Side-chain replacements in a minibinder against a Paenibacillus polymer-forming cytoskeletal protein

The starting design was a 63-residue minibinder that laid a helix and a small sheet against the strands and loops of its target, a polymer-forming cytoskeletal protein from Paenibacillus. Every structure and outcome here was computed, with no measured affinity behind it.

Target sequence: MTATERGNVKITGVGTASGGDFGSVRITGEAIIQGEMRCERFACTGTCSVEGGLSAKRLRLLGEAVLVGALTADDLRLTGRIEASGGIRARTMVVRGEVSTEGDLETDRLNARGAFDIGGLLNAGQADIRLYGPSRAQDIGGGVISVRRRGFRALKTWFTGSDAPELVAQTIEGDDVYLEHTRADVVRGKRIELGPGCRIGRAEYSESLRRHKSAEVGEARKEQ

Starting binder: MRRVRRLNRALASFSNREFRIPAIGEEASFTVTTPRGRRYLIELYVDEDGELIVFIYRVRRRR

The predicted pose of the binder on its target:
Amino acid sequence: MTATERGNVKITGVGTASGGDFGSVRITGEAIIQGEMRCERFACTGTCSVEGGLSAKRLRLLGEAVLVGALTADDLRLTGRIEASGGIRARTMVVRGEVSTEGDLETDRLNARGAFDIGGLLNAGQADIRLYGPSRAQDIGGGVISVRRRGFRALKTWFTGSDAPELVAQTIEGDDVYLEHTRADVVRGKRIELGPGCRIGRAEYSESLRRHKSAEVGEARKEQ
Amino acid sequence: MRRVRRLNRALASFSNREFRIPAIGEEASFTVTTPRGRRYLIELYVDEDGELIVFIYRVRRRR
């Protein structure tokens, strides 16, 4: 038995539970949580809606979660879709699907394959992003930022879809920035590399700027 | 592959439907109707590293 004596929640099938403070929450099926949820471990396979925020040390989702509020975790693992109205924060995030919020997304480390729609700032100490669908954020900040569109299958999907850039942001800033298929007004950093398909208004760099022949840059400026 | 097996099992509990995991680099799609009547389009893609990526869309009953 751990130091906590909070109760646990287990929903199998169709269920509704109150919000509250729990040790372990495990959902397999279709669940509604009526209120704010705090717990140490949250696991959902299937669908879950939370009428409030969700806070967990470890959060694992296989399926869809929709929150009316903020999502906070230490470790977040998603295969599927999360929508949170009040922003998303975690120490680490592994995403294999789609994340959306009207607020900010903040993490120390982001490993994402899929798409995202962030209303405000995507802030990550390290971001390793592989795009598989249209994505956007107002601004993107971090230390090391890598955005790639991957593989032969990504090209096949692109052929059946749009030629437009896959990521759109106003400002992207980091120490090391690598971008593919990205449109931004400003990209700022120490070392910037612009791969295929980038359309950047202004690139401001302090150490180096490298660009693929297909990358469009309106203005490049070395900063002091 | 254990993540894929759990997802298949959970989704099958919604719809009495089994789905096949696509081959590397392939897409698959299917619809699920939950017991509460929510209808979803689920798209699966296995990338070249063998990672399963899942997109989920809520589907309106009709237009």

The binder's helix rested on target Thr45 and Leu62, while binder Thr34, Arg36 and Arg38 gathered around target Glu30. Its third strand made a backbone hydrogen bond from Val54 to target Arg96, and nearby acidic side chains paired with target arginines.

Our calculations indicated that the first binder replacement, p.Gly25Ala, disfavored complex formation. Neither residue touched the target steadily, yet binder Leu7 and Ala10 lost their hold on target Leu62 and Thr45. This first-strand position may need glycine's backbone freedom. The starting design remained the current lead.

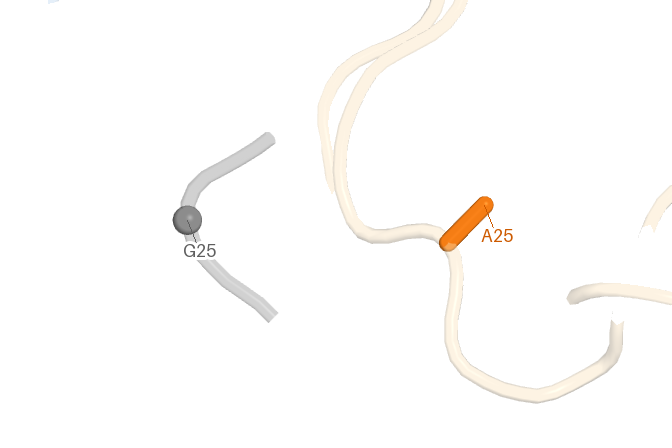
Binder p.Gly25Ala, with the old binder laid onto the new pose and no target residue near enough to draw; close-ups show old side chains in gray, new ones in orange and target residues in blue. Each close-up shows one of several predicted models, with close polar atoms joined by dashes; the discussion ignores those that don't recur across predictions.

Together, p.Arg36Leu and p.Tyr45Phe were predicted to leave the binder sticking about as tightly as before. In the loop, Leu36 gave up arginine's side-chain hydrogen bonds and its contact with target Ile32, but stayed against target Val14 and Glu30 and kept the backbone bond to Glu30. On the second strand, Phe45 retained target Tyr132 and added Arg153. The lost bonds were either dispensable or offset, and the pair was not kept.

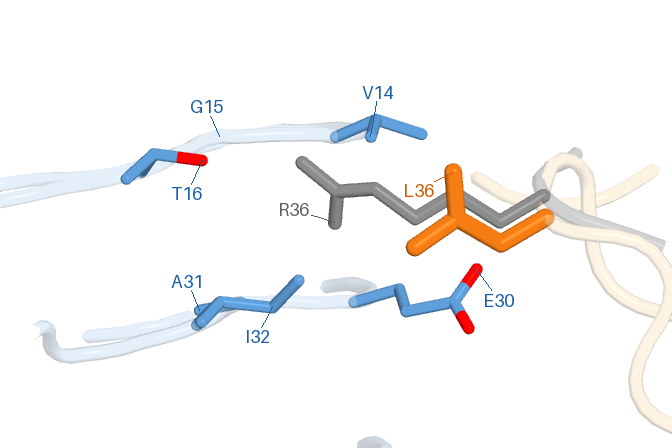
Binder p.Arg36Leu near target Val14, Thr16, Glu30 and Ile32.

The variant combining p.Arg3Glu, p.Phe14His and p.Ile53Trp was computed to reduce affinity sharply, and was dropped. It gave no reliable docked structure in which to read new contacts. Previously, binder Arg3 had lain near target Arg77, Phe14 against target Gly29, Glu30 and Gly46, and Ile53 among target Arg96, Arg113 and Tyr132. Tryptophan may have been too bulky for that last site, but this variant could not separate the replacements.

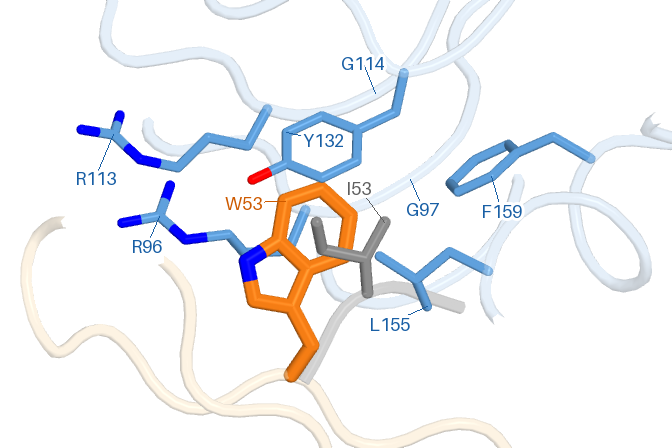
Binder p.Ile53Trp with target Arg96, Arg113 and Tyr132.

The calculations indicated that p.Val54Glu strongly disfavored binding, again leaving the pose uncertain. Valine had fitted against target Thr79 and Gly80 while its backbone bonded to Arg96. Glutamate probably put a poorly solvated charge into that close fit, and it is also less suited to a strand. Valine stayed.

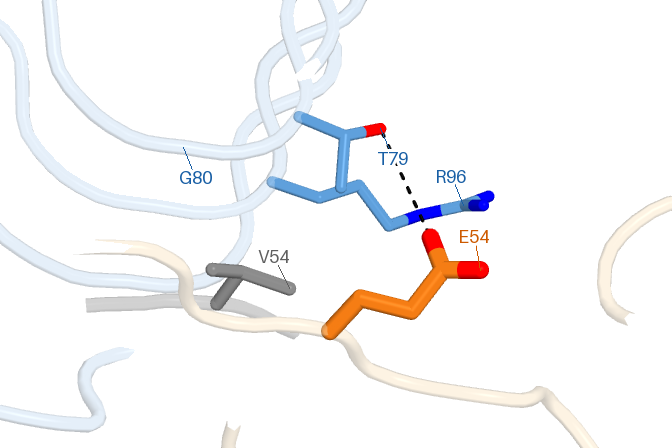
Binder p.Val54Glu beside target Thr79, Gly80 and Arg96.

Put simply, p.Phe14His alone made the modelled binder stick more tightly. Histidine made no steady target contact from this loop, surrendering those of phenylalanine. However, binder Arg3 and Arg6 now lay against target Leu62, and Arg6 hydrogen-bonded to target Thr45 and no longer sat near the like charge of target Arg60. Removing the phenyl ring may have let the helix settle better. This became the current lead.

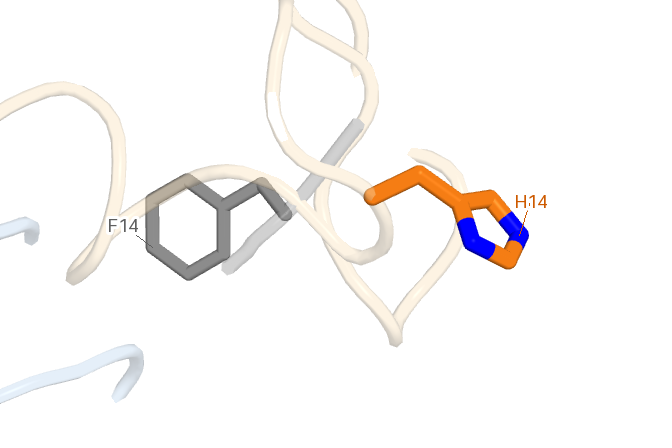
Binder p.Phe14His, with the old binder laid onto the new pose and no target residue close enough to show.

The pairing of p.Arg3Leu and p.Ile53Leu was predicted to reduce affinity. Leu3 still touched target Leu62, and Leu53 kept isoleucine's partners, but binder Phe55 lost target Tyr132. Isoleucine's branching may suit the strand and its neighbors better, although neither replacement was isolated. The current lead stood.

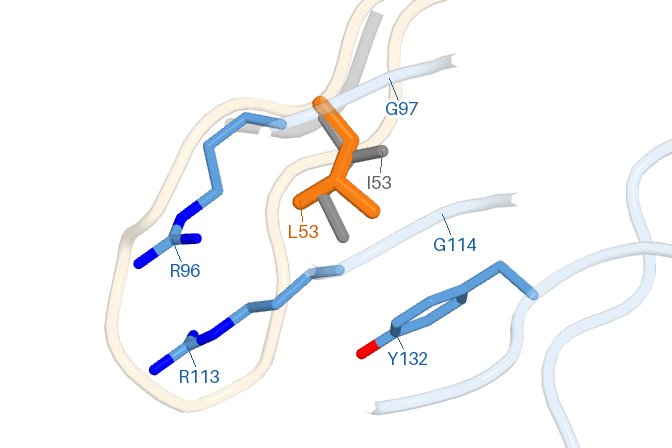
Binder p.Ile53Leu among target Arg96, Arg113 and Tyr132.

Our calculations indicated that p.Arg3Glu with p.Glu43Met favored complex formation. Glu3 kept the contact with target Leu62, and an acid plausibly suited the nearby target arginines. On the second strand, Met43 met target Trp158, whereas glutamate had touched Leu155. Binder Glu27 also shifted to Trp158, and Tyr45 gained target Ala154, though Tyr40 lost its hydrogen bond to target Glu64. Both replacements entered the current lead. With Glu3 and His14 now accommodated together, Trp53 became the likeliest cause of the earlier lost pose.

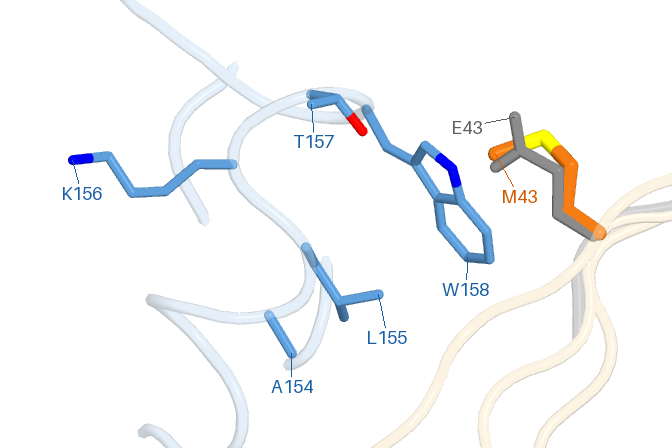
Binder p.Glu43Met near target Ala154, Leu155 and Trp158.

With p.Leu11Met, p.Glu27Ala and p.Met43Gln, the binder was expected to stick more tightly than the current lead. In the helix, Met11 kept leucine's contacts with target Gly46 and Thr47. Ala27 gave up a hydrogen bond to target Trp158 but lay against both that ring and Ala154, while Gln43 stayed on Trp158. Binder Tyr40 regained its bond to target Glu64, and Tyr57 lost one to target Glu98. Uncharged side chains seemed to suit this nonpolar target helix, though the credit could not be divided. All three were carried forward.

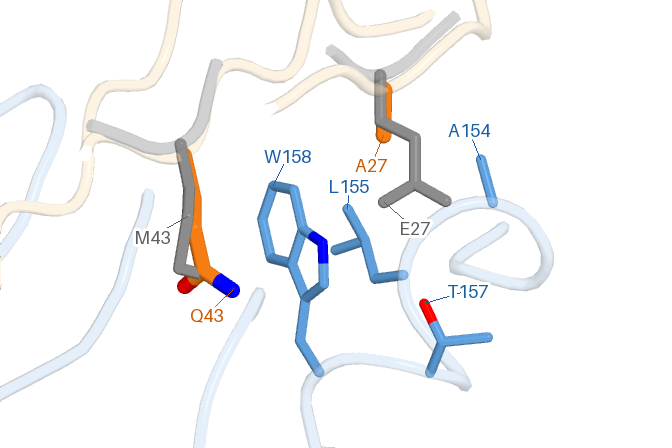
Binder p.Glu27Ala and p.Met43Gln near target Ala154, Leu155 and Trp158.

The variant carrying p.Val4Leu and p.Tyr40Arg was computed to be strongly affinity-reducing. Helix position 4 had no steady target contact either way. On the second strand, Arg40 formed a salt bridge with target Glu64 but lost tyrosine's contact with target Thr47, which binder Met11 also left. The ring may have supported this patch in a way a flexible arginine could not. The pair was discarded.

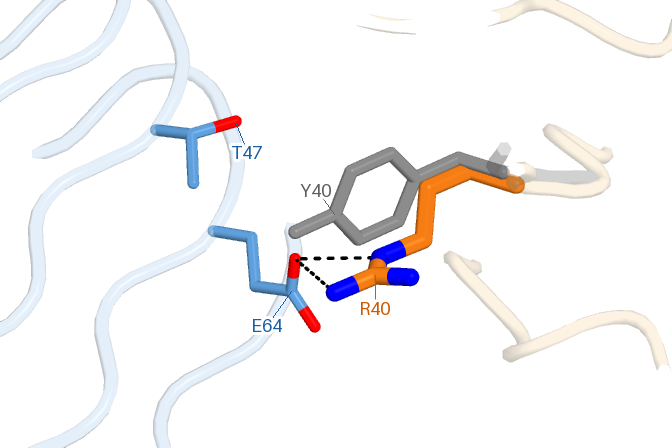
Binder p.Tyr40Arg with target Thr47 and Glu64.

The calculations indicated that p.Asn16Val with p.Val59Leu greatly disfavored the complex. Both loop positions lacked steady target contacts before and after, yet binder Arg6 lost its bond to target Thr45, and Met11 left target Gly46 and Thr47. That suggested an indirect disturbance of the helix. Neither was kept.

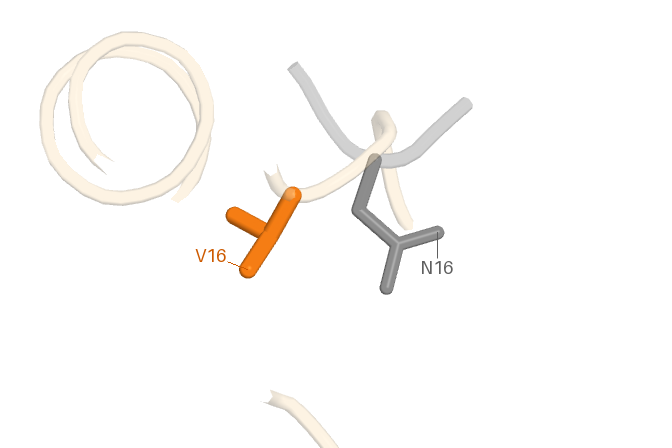
Binder p.Asn16Val, with the old binder laid onto the new pose and no target residue within drawing range.

In the model, p.Tyr57Lys left the binder sticking much as before. This third-strand tyrosine had only grazed target Glu98, and lysine merely brushed target Trp158, so little appeared to be at stake. The current lead was unchanged.

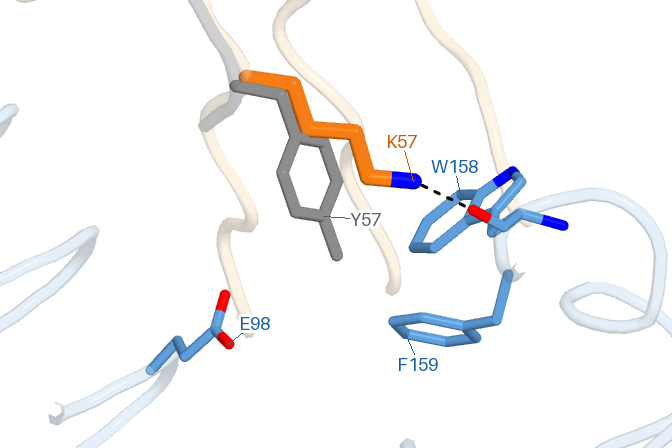
Binder p.Tyr57Lys near target Glu98, Trp158 and Phe159.

Combining p.Arg20Val, p.Tyr40Arg and p.Leu44Ala gave a large predicted loss of affinity. Loop position 20 made no steady target contact, and shortening Leu44 removed a marginal one with target Trp158. Arg40 again exchanged target Thr47 for a salt bridge to Glu64, while binder Ile56 lost target Gly80. The smaller side chain at 44 may also have loosened the binder's own fold. The variant was set aside.

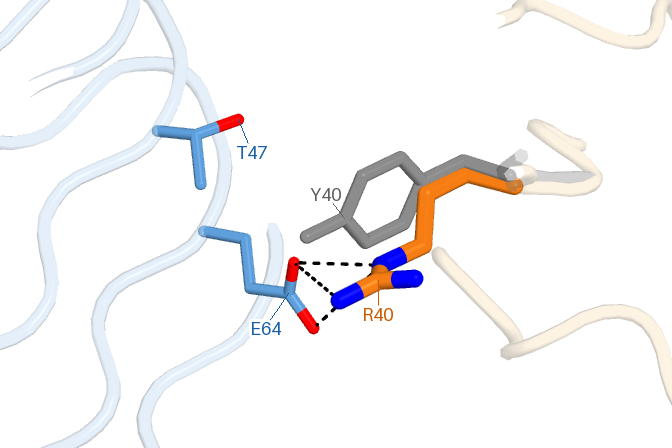
Binder p.Tyr40Arg beside target Thr47 and Glu64, in the variant with p.Arg20Val and p.Leu44Ala.

Our calculations indicated that p.Ile24Pro, p.Tyr40Arg and p.Leu44Ala together disfavored binding, though less severely. Loop position 24 had no steady target contact, and Arg40 and Ala44 behaved as before. Binder Tyr45 lost target Leu155, and Asp47 no longer rested against target Tyr132. The contacts did not explain the milder penalty, and the current lead remained.

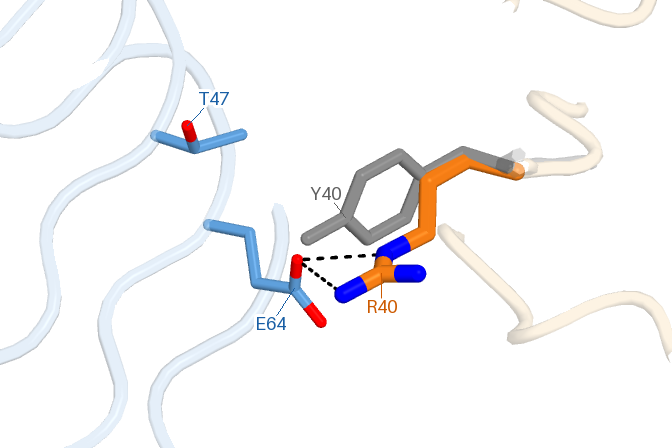
Binder p.Tyr40Arg beside target Thr47 and Glu64, in the variant with p.Ile24Pro and p.Leu44Ala.

On its own, p.Tyr40Arg made the modelled binder stick less tightly. The salt bridge to target Glu64 formed, but both Arg40 and binder Met11 were off target Thr47, and binder Arg36 lost target Val14 and Thr16. Charge pairing apparently could not replace a ring that spanned Thr47 and Glu64 while supplying a hydrogen bond. Tyrosine was retained.

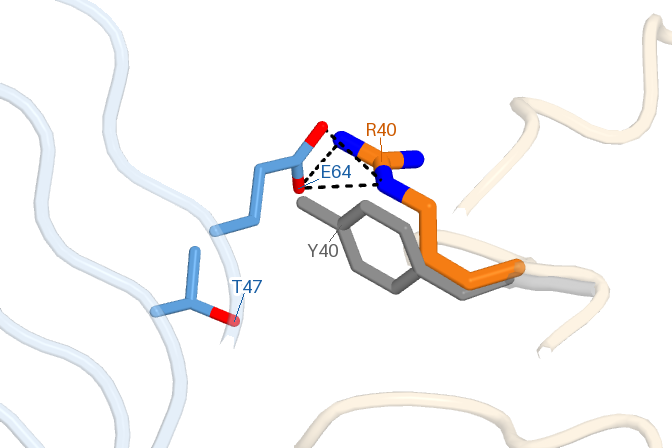
Binder p.Tyr40Arg as a single replacement, with target Thr47 and Glu64.

By itself, p.Val59Leu was predicted to be a strongly affinity-reducing change. Neither side chain engaged the target steadily, but binder Arg6 lost its bond to target Thr45, and Ile56 left target Gly80. The cause, perhaps altered packing within the binder, was not evident from the contacts. This replacement could alone account for the earlier result with p.Asn16Val, and was not kept.

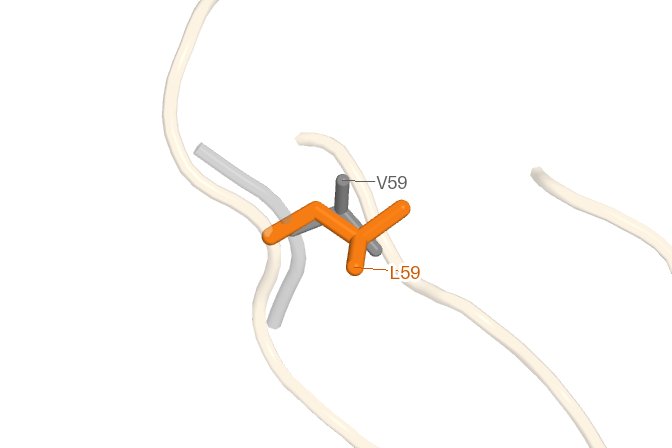
Binder p.Val59Leu, with no target residue close enough to draw.

The best design overall carried p.Arg3Glu, p.Leu11Met, p.Phe14His, p.Glu27Ala and p.Glu43Gln, the last reached by way of methionine. It was predicted to bind far better than the start, with a confidently modelled interface.

Final binder: MREVRRLNRAMASHSNREFRIPAIGEAASFTVTTPRGRRYLIQLYVDEDGELIVFIYRVRRRR

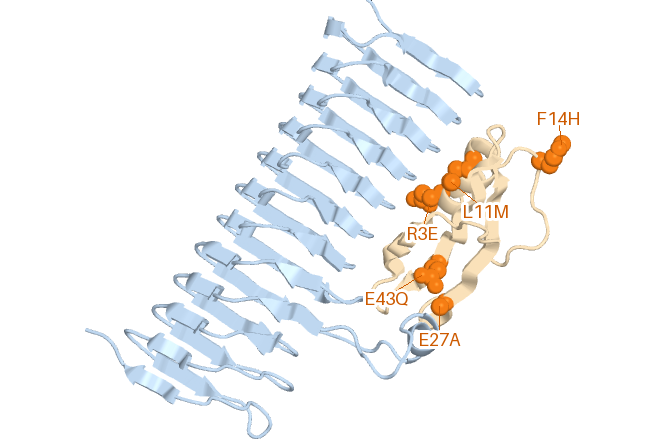
The final complex, with the target pale blue, the binder pale orange and side chains that differ from the start as orange spheres.

For this target, the predictions favored a binder strand with Ile53 among target Arg96, Arg113 and Tyr132, and a small nonpolar Val54 against target Thr79 and Gly80, flanked by Phe55 and Ile56. Binder Asp47, Asp49 and Glu51 complemented target Arg96, Arg113 and Arg130, while Thr34 and Arg38 served target Glu30, although those pairings went untested. Tyrosine was preferred at binder position 40, across target Thr47 and Glu64, and uncharged Ala27, Gln43 and Tyr45 suited the helix bearing target Trp158. The binder's own helix lay along target Thr45, Thr47 and Leu62, and fared better with histidine than phenylalanine at 14.

The predictions argued against glutamate at binder position 54, arginine at 40 and probably tryptophan at 53. They also favored leaving binder Gly25 and Val59 alone, since even conservative replacements there weakened modelled binding without steadily touching the target.